# Editing a minibinder against a bacterial thioredoxin family protein

The starting design was a 76-residue minibinder that lay against its target, a bacterial thioredoxin family protein, through its second and third helices. All structures and binding outcomes here were computed, and none was measured.

Target sequence: MSDVLWQPDYEAAVKEASTSNRPILLELYMDGCGHCARLHKETLVDEKVVAAVNAGFVPVRHEGRGRMDLVKKFDVKGAPTTLILSPQGQEKHRFVGFHDPGEYLRELGKIS

Starting binder: PHFHRFRRMRRPRFKDPRAIRVVERAERAIEEGGRYDIEEIIEELYELLFMGHFDEEERRYLEELLRELREIRARQ

On binder helix 2, Glu39 and Glu43 formed salt bridges with target Lys72, while Tyr46, Glu47, Leu49, Phe50 and Met51 covered a patch that included target Met30, Met68, Val71 and the loop from Asp75 to Ala79. From helix 3, binder Arg59, Glu63 and Leu66 met target Lys77, and binder Arg70 paired with target Asp75.

Each trial made one edit to the incumbent, the best design up to that point, and was compared with it.

## Tyr46Trp

Against the target, the Tyr46Trp form was predicted to perform far worse than the incumbent. On binder helix 2, Tyr46 had rested against target Met68, Val71, Lys72 and Asp75 through Lys77, with a hydrogen bond to Asp75. The variant could not be placed reliably. Tryptophan's larger ring and lack of a hydroxyl may both have suited this pocket poorly.

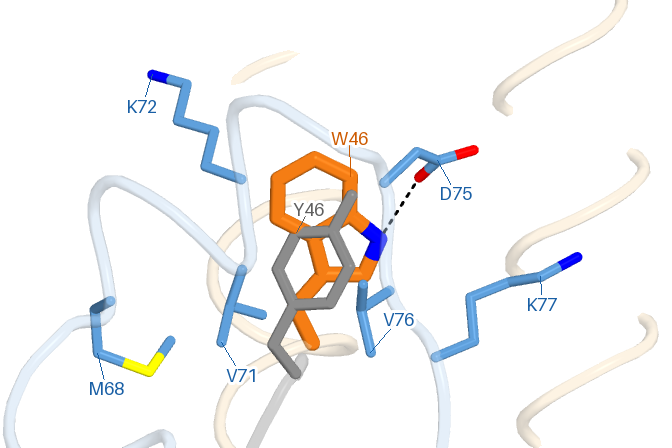
Tyr46Trp near target Met68, Val71, Lys72 and Asp75 through Lys77, with the old side chain gray, the new one orange and target residues blue. Only one of the repeated predictions is pictured each time, with dashes for its possible hydrogen bonds; the text goes by what most predictions agree on, which may be fewer bonds.

## Leu66Tyr

Binding-wise, the Leu66Tyr variant was modelled as severely impaired. Binder Leu66 had leaned from helix 3 onto target Lys77, but with tyrosine the docking became uncertain. A long, rigid ring may have crowded a space that leucine filled comfortably.

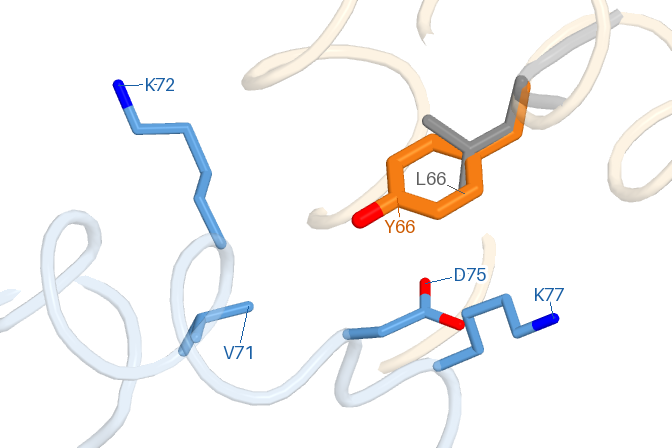
Leu66Tyr laid onto the earlier design's pose, with target Val71, Lys72, Asp75 and Lys77.

## Glu63Lys

Predicted affinity following Glu63Lys stayed close to the incumbent's. Both side chains at this helix 3 position touched target Lys77. Reversing a charge beside a lysine might seem costly, but the glutamate had made no salt bridge, and its charge apparently mattered little.

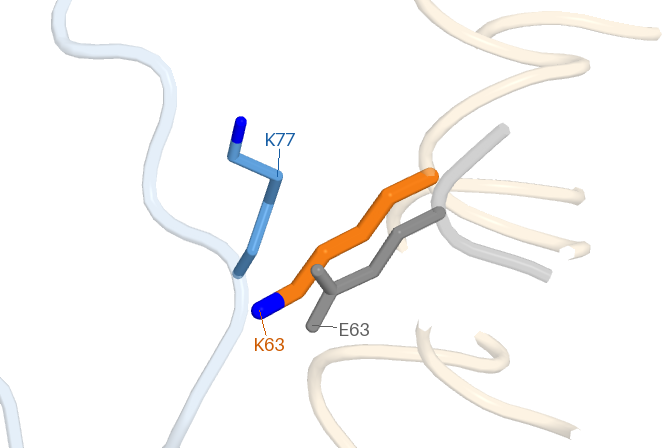
Glu63Lys beside target Lys77.

## Tyr46Arg

The binder was altered by Tyr46Arg, and its modelled grip loosened sharply. No dependable arrangement of the complex emerged. Arginine could in principle pair with target Asp75, as tyrosine had, but it probably filled the pocket poorly and brought positive charge near target Lys72 and Lys77.

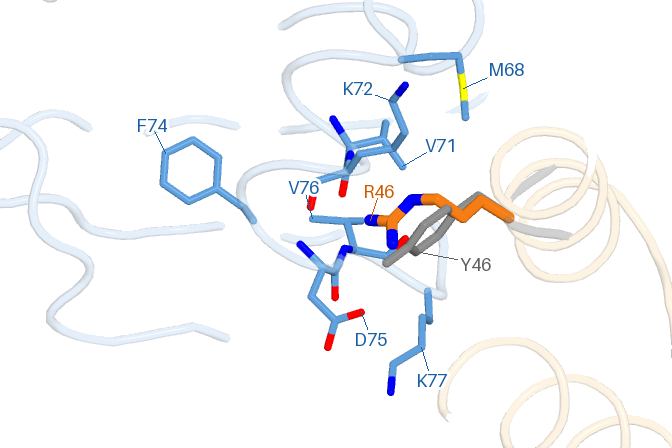
Tyr46Arg laid onto the earlier design's pose, with target residues including Val71, Lys72, Asp75 and Lys77.

## Glu63Gly

With Glu63Gly, predicted binding stayed about where it was. Removing the binder side chain ended its contact with target Lys77. Together with the lysine result, this suggested that position 63 contributed little despite touching the target.

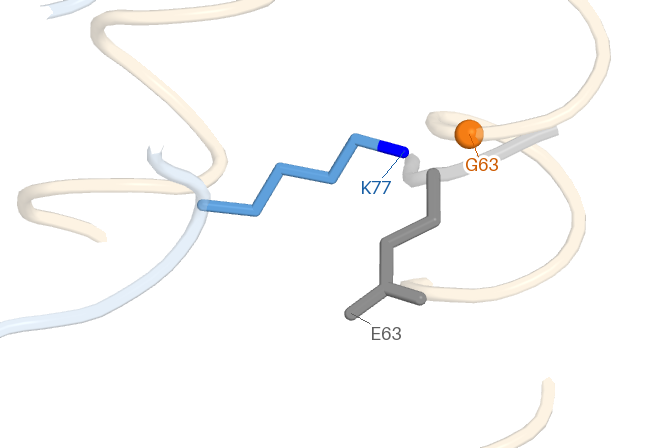
Glu63Gly beside target Lys77.

## Arg70Lys

Against the target, the Arg70Lys form was computed to perform better than the incumbent, and it took over that role. On binder helix 3, lysine kept the salt bridge that arginine had made with target Asp75. Its smaller charged tip may have fitted more easily, though the contacts did not explain the gain.

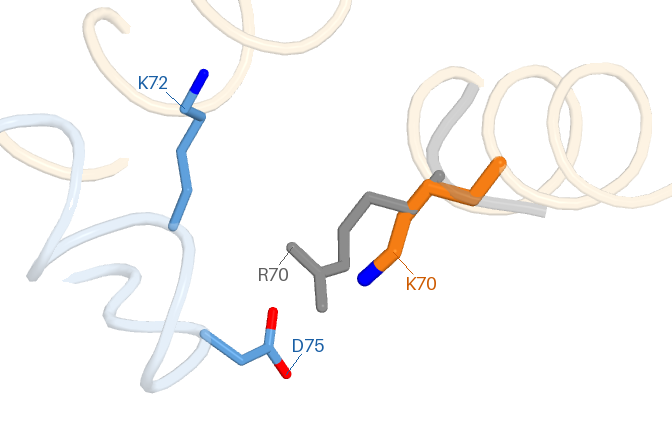
Arg70Lys with target Lys72 and Asp75.

## Tyr46Met

In predicted binding, the Tyr46Met variant was badly impaired. In the new incumbent, binder Tyr46 lay against target Val71, Lys72, Asp75 and Lys77 and still hydrogen-bonded to Asp75. Methionine left the binder's position unresolved, suggesting that a flexible, nonpolar chain could not replace the ring and its hydroxyl.

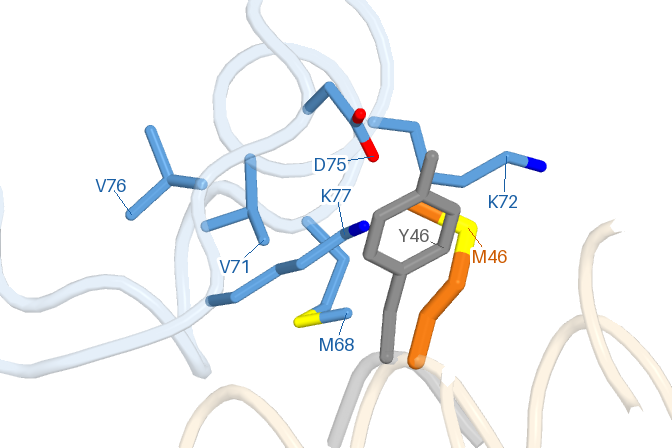
Tyr46Met amid target Met68, Val71, Lys72 and Asp75 through Lys77.

## Leu49Ala

Computed affinity following Leu49Ala decreased relative to the incumbent. Alanine at this binder helix 2 position still reached target Lys77, as leucine had. Lysine's long hydrocarbon stem offers a surface for nonpolar packing, and a lone methyl group probably covered less of it.

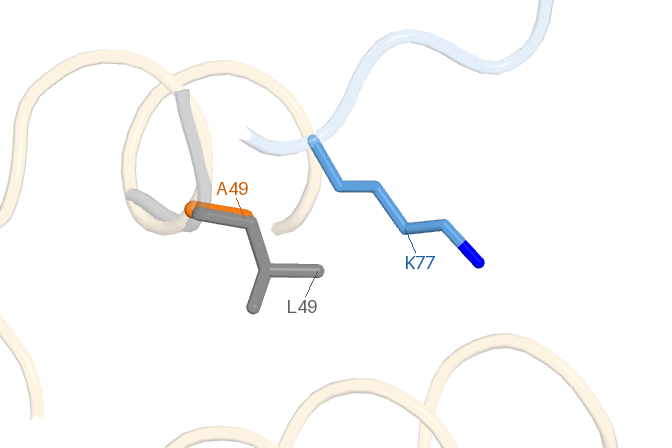
Leu49Ala beside target Lys77.

## Phe50Gln

The Phe50Gln edit greatly loosened the binder's predicted grip. From helix 2, binder Phe50 had contacted target Leu28 through Met30, Gly64, Val76, Gly78 and Ala79. Glutamine made no lasting contact, and the binder adopted a different pose. This largely nonpolar patch probably offered a polar amide little in return for shedding its water.

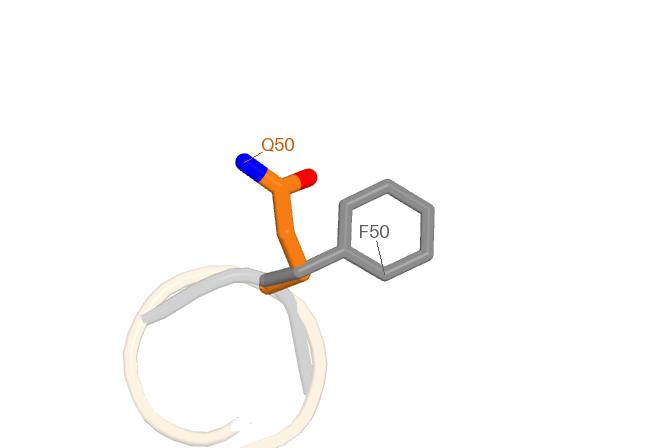
Phe50Gln with the old binder laid onto the new pose and no target residue close enough to draw.

## Tyr46Gln

With Tyr46Gln, modelled binding went down steeply. Tyrosine's packing and its hydrogen bond to target Asp75 gave way to a complex with no trustworthy geometry. Glutamine can donate hydrogen bonds, but it presumably lacked the reach and flat surface needed here.

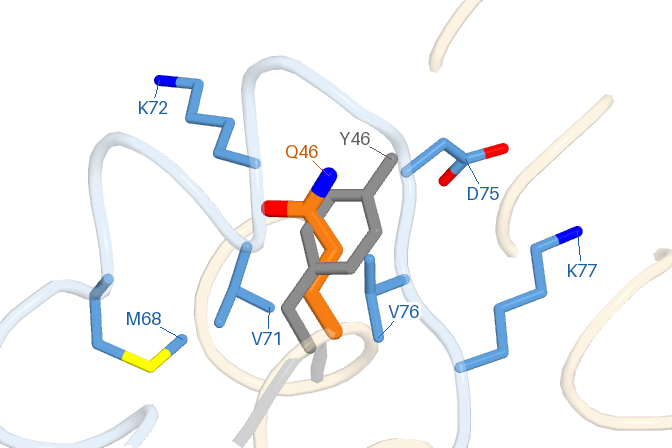
Tyr46Gln amid target Met68, Val71, Lys72 and Asp75 through Lys77.

## Glu43Trp

Against the target, the Glu43Trp form was expected to perform much worse than the incumbent. On binder helix 2, Glu43 had touched target Met68 and formed a salt bridge with target Lys72. With tryptophan, the binder could not be positioned with any certainty. The edit removed a charge and added bulk, and either could have contributed.

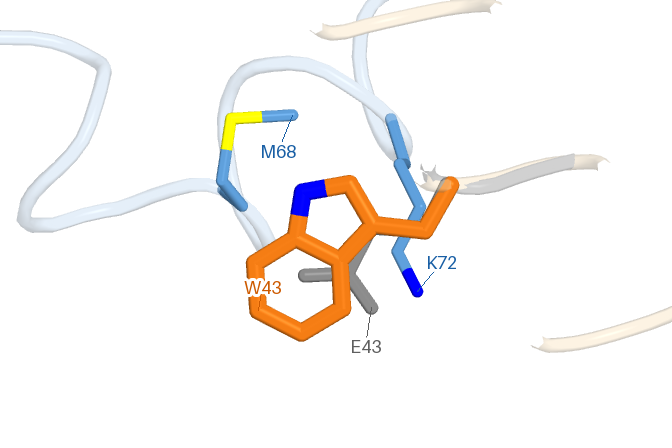
Glu43Trp laid onto the earlier design's pose, with target Met68 and Lys72.

## Tyr46Lys

Binding-wise, the Tyr46Lys variant was predicted to be heavily impaired. Like arginine, lysine offered target Asp75 a positive partner yet yielded no reliable docking. Charge apparently could not make up for losing the ring between target Lys72 and Lys77.

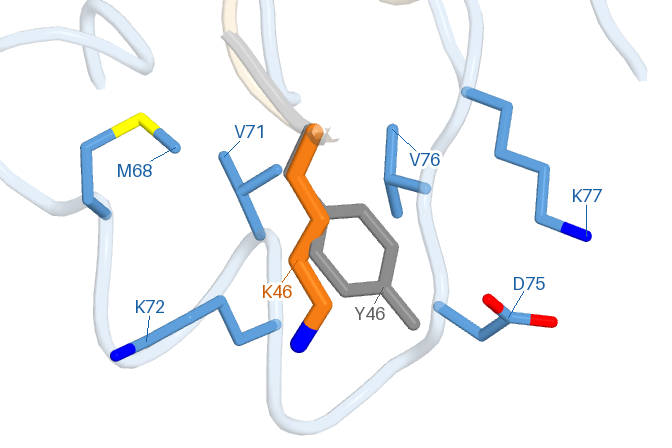
Tyr46Lys laid onto the earlier design's pose, with target residues including Val71, Lys72, Asp75 and Lys77.

## Tyr46Phe

Modelled affinity following Tyr46Phe fell far below the incumbent's. Phenylalanine kept the ring and removed only the hydroxyl, yet the binder's placement again became doubtful. This pointed to the hydrogen bond with target Asp75 as a key part of tyrosine's role, although the variant's own contacts could not be judged.

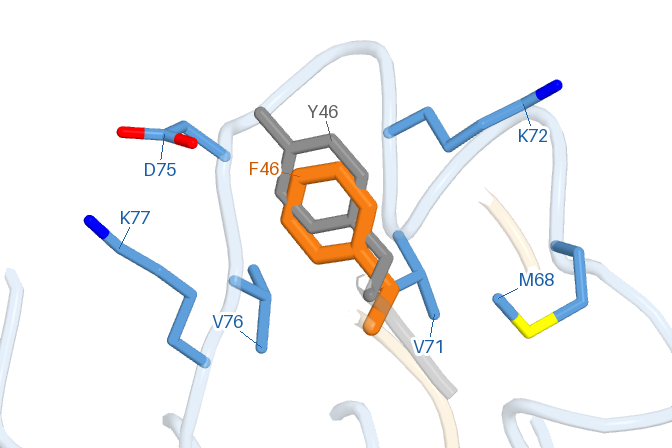
Tyr46Phe amid target Met68, Val71, Lys72 and Asp75 through Lys77.

## Glu43Thr

The binder was altered by Glu43Thr, which tightened its computed grip and made this variant the incumbent, with Lys70 retained. Threonine kept glutamate's contact with target Met68 and Lys72, exchanging the salt bridge to Lys72 for a hydrogen bond. A negative charge was therefore dispensable here. A compact polar side chain seemed to suit the site, and bulk became the likelier reason for tryptophan's result.

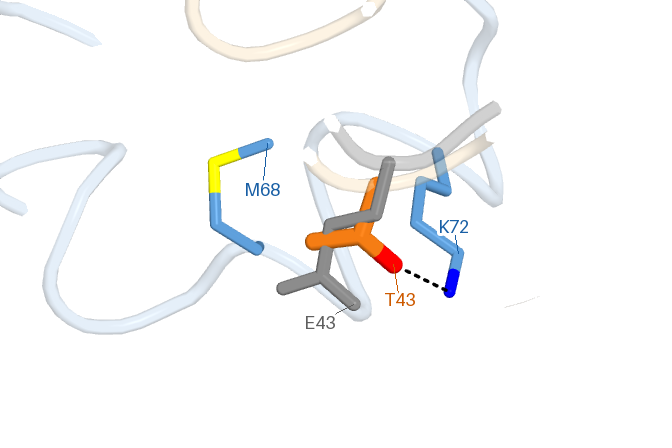
Glu43Thr with target Met68 and Lys72.

## Glu47Gln

With Glu47Gln, predicted binding went down. Binder Glu47, on helix 2, had rested against target Met68, whereas glutamine only grazed Met68 and Arg65. The two side chains are nearly the same size, so the loss may reflect weaker attraction to target Arg65, although no salt bridge had been seen there.

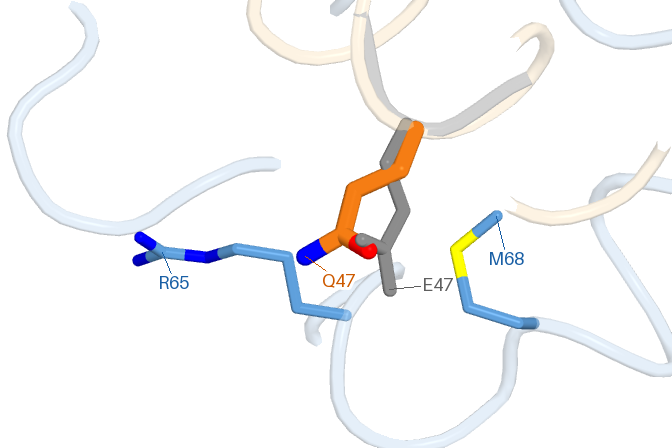
Glu47Gln with target Arg65 and Met68.

## Arg25Ile

Against the target, the Arg25Ile form was modelled as roughly on a par with the incumbent, which stayed in place. Neither side chain at this binder helix 1 position made a persistent target contact, which probably explained why so large a chemical change had so little effect.

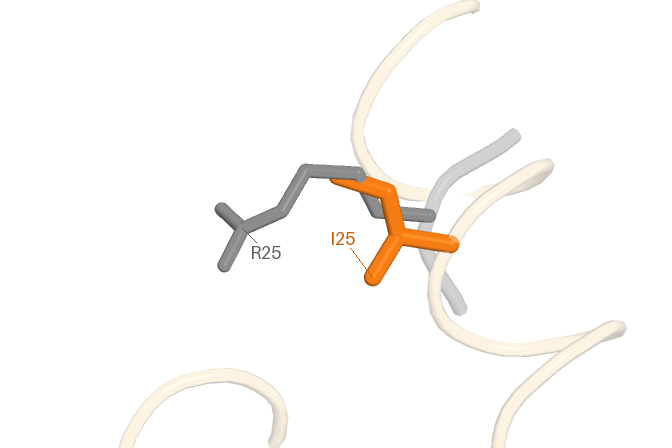
Arg25Ile, with no target residue near enough to draw.

## Glu68Asp

In computed binding, the Glu68Asp variant was essentially unchanged, and the edit was not kept. Binder position 68 lay on helix 3 but did not engage the target with either residue. Shortening the side chain while keeping its charge gave the interface little reason to change.

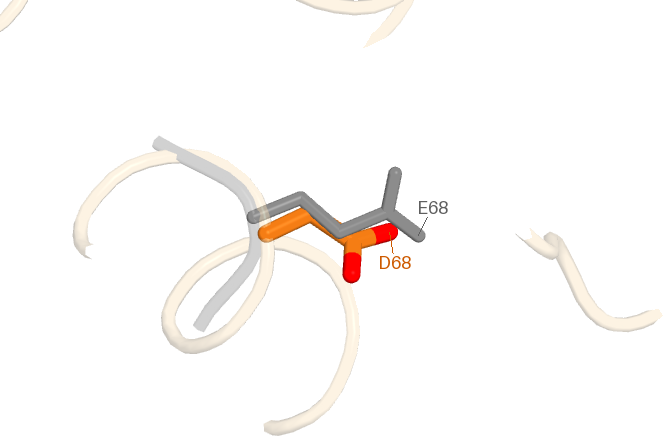
Glu68Asp, with no target residue within drawing range.

## Phe50Leu

Predicted affinity following Phe50Leu increased, and the variant became the incumbent. Binder Phe50 had been touching target Leu28, Tyr29, Gly64, Val76, Gly78 and Ala79. Leucine kept Val76 and Gly78 and settled against Met30 and Val71 in place of the others. Taken with the glutamine result, this suggested that the patch needed a hydrophobic side chain, and that a smaller, branched one fitted better than a ring.

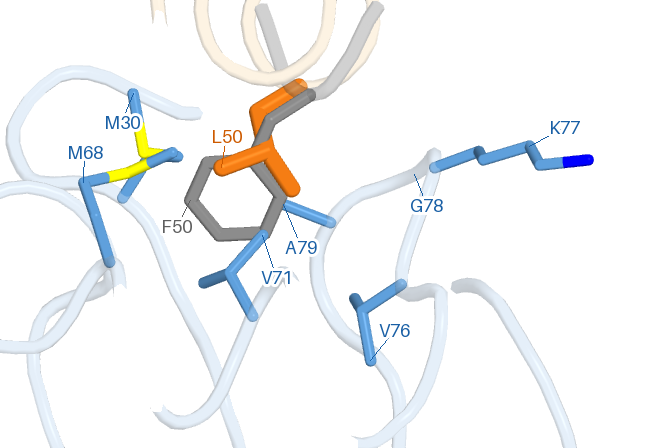
Phe50Leu with target Met30, Met68, Val71 and Val76 through Ala79.

## The resulting design

The best design overall carried Glu43Thr + Phe50Leu + Arg70Lys. It was predicted to bind far better than the starting design, and its interface was modelled with confidence.

Final binder: PHFHRFRRMRRPRFKDPRAIRVVERAERAIEEGGRYDIEEIITELYELLLMGHFDEEERRYLEELLRELKEIRARQ

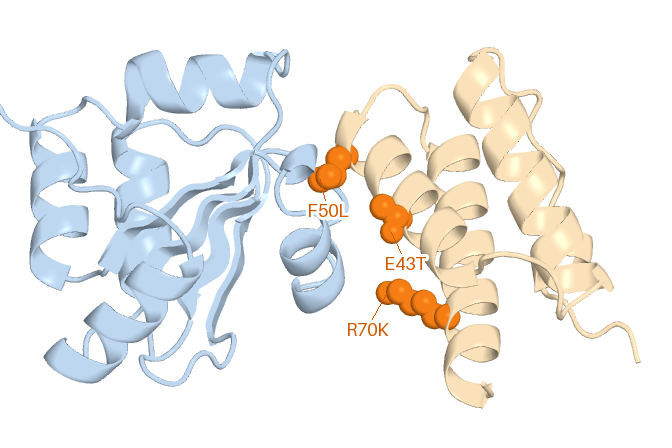
The whole final complex, with the target pale blue, the binder pale orange and the side chains changed by Glu43Thr + Phe50Leu + Arg70Lys as orange spheres.

## What the predictions favored for this target

The predictions favored an interface centered on binder helix 2, with tyrosine at position 46 lying among target Val71, Lys72, Val76 and Lys77 and hydrogen-bonding to Asp75. Every replacement tried there, even phenylalanine, caused a large predicted loss.

Around that anchor, they favored leucine at binder position 50 for the patch of target Met30, Val71, Val76 and Gly78, and leucine at 49 and 66 beside target Lys77. Among the polar positions, they preferred threonine at binder 43 to hydrogen-bond with target Lys72, glutamate at 47 near target Arg65 and Met68, and lysine at 70 to pair with target Asp75. Binder Glu39 kept its salt bridge to target Lys72, and binder Arg59 its hydrogen bond to the backbone of target Lys77, but neither was tested.

The changes to avoid, on these predictions, were bulky aromatics at binder positions 43 and 66, a polar amide at 50, trimming 49 to alanine and neutralizing 47. Positions 25, 63 and 68 tolerated the edits tried but offered no predicted gain.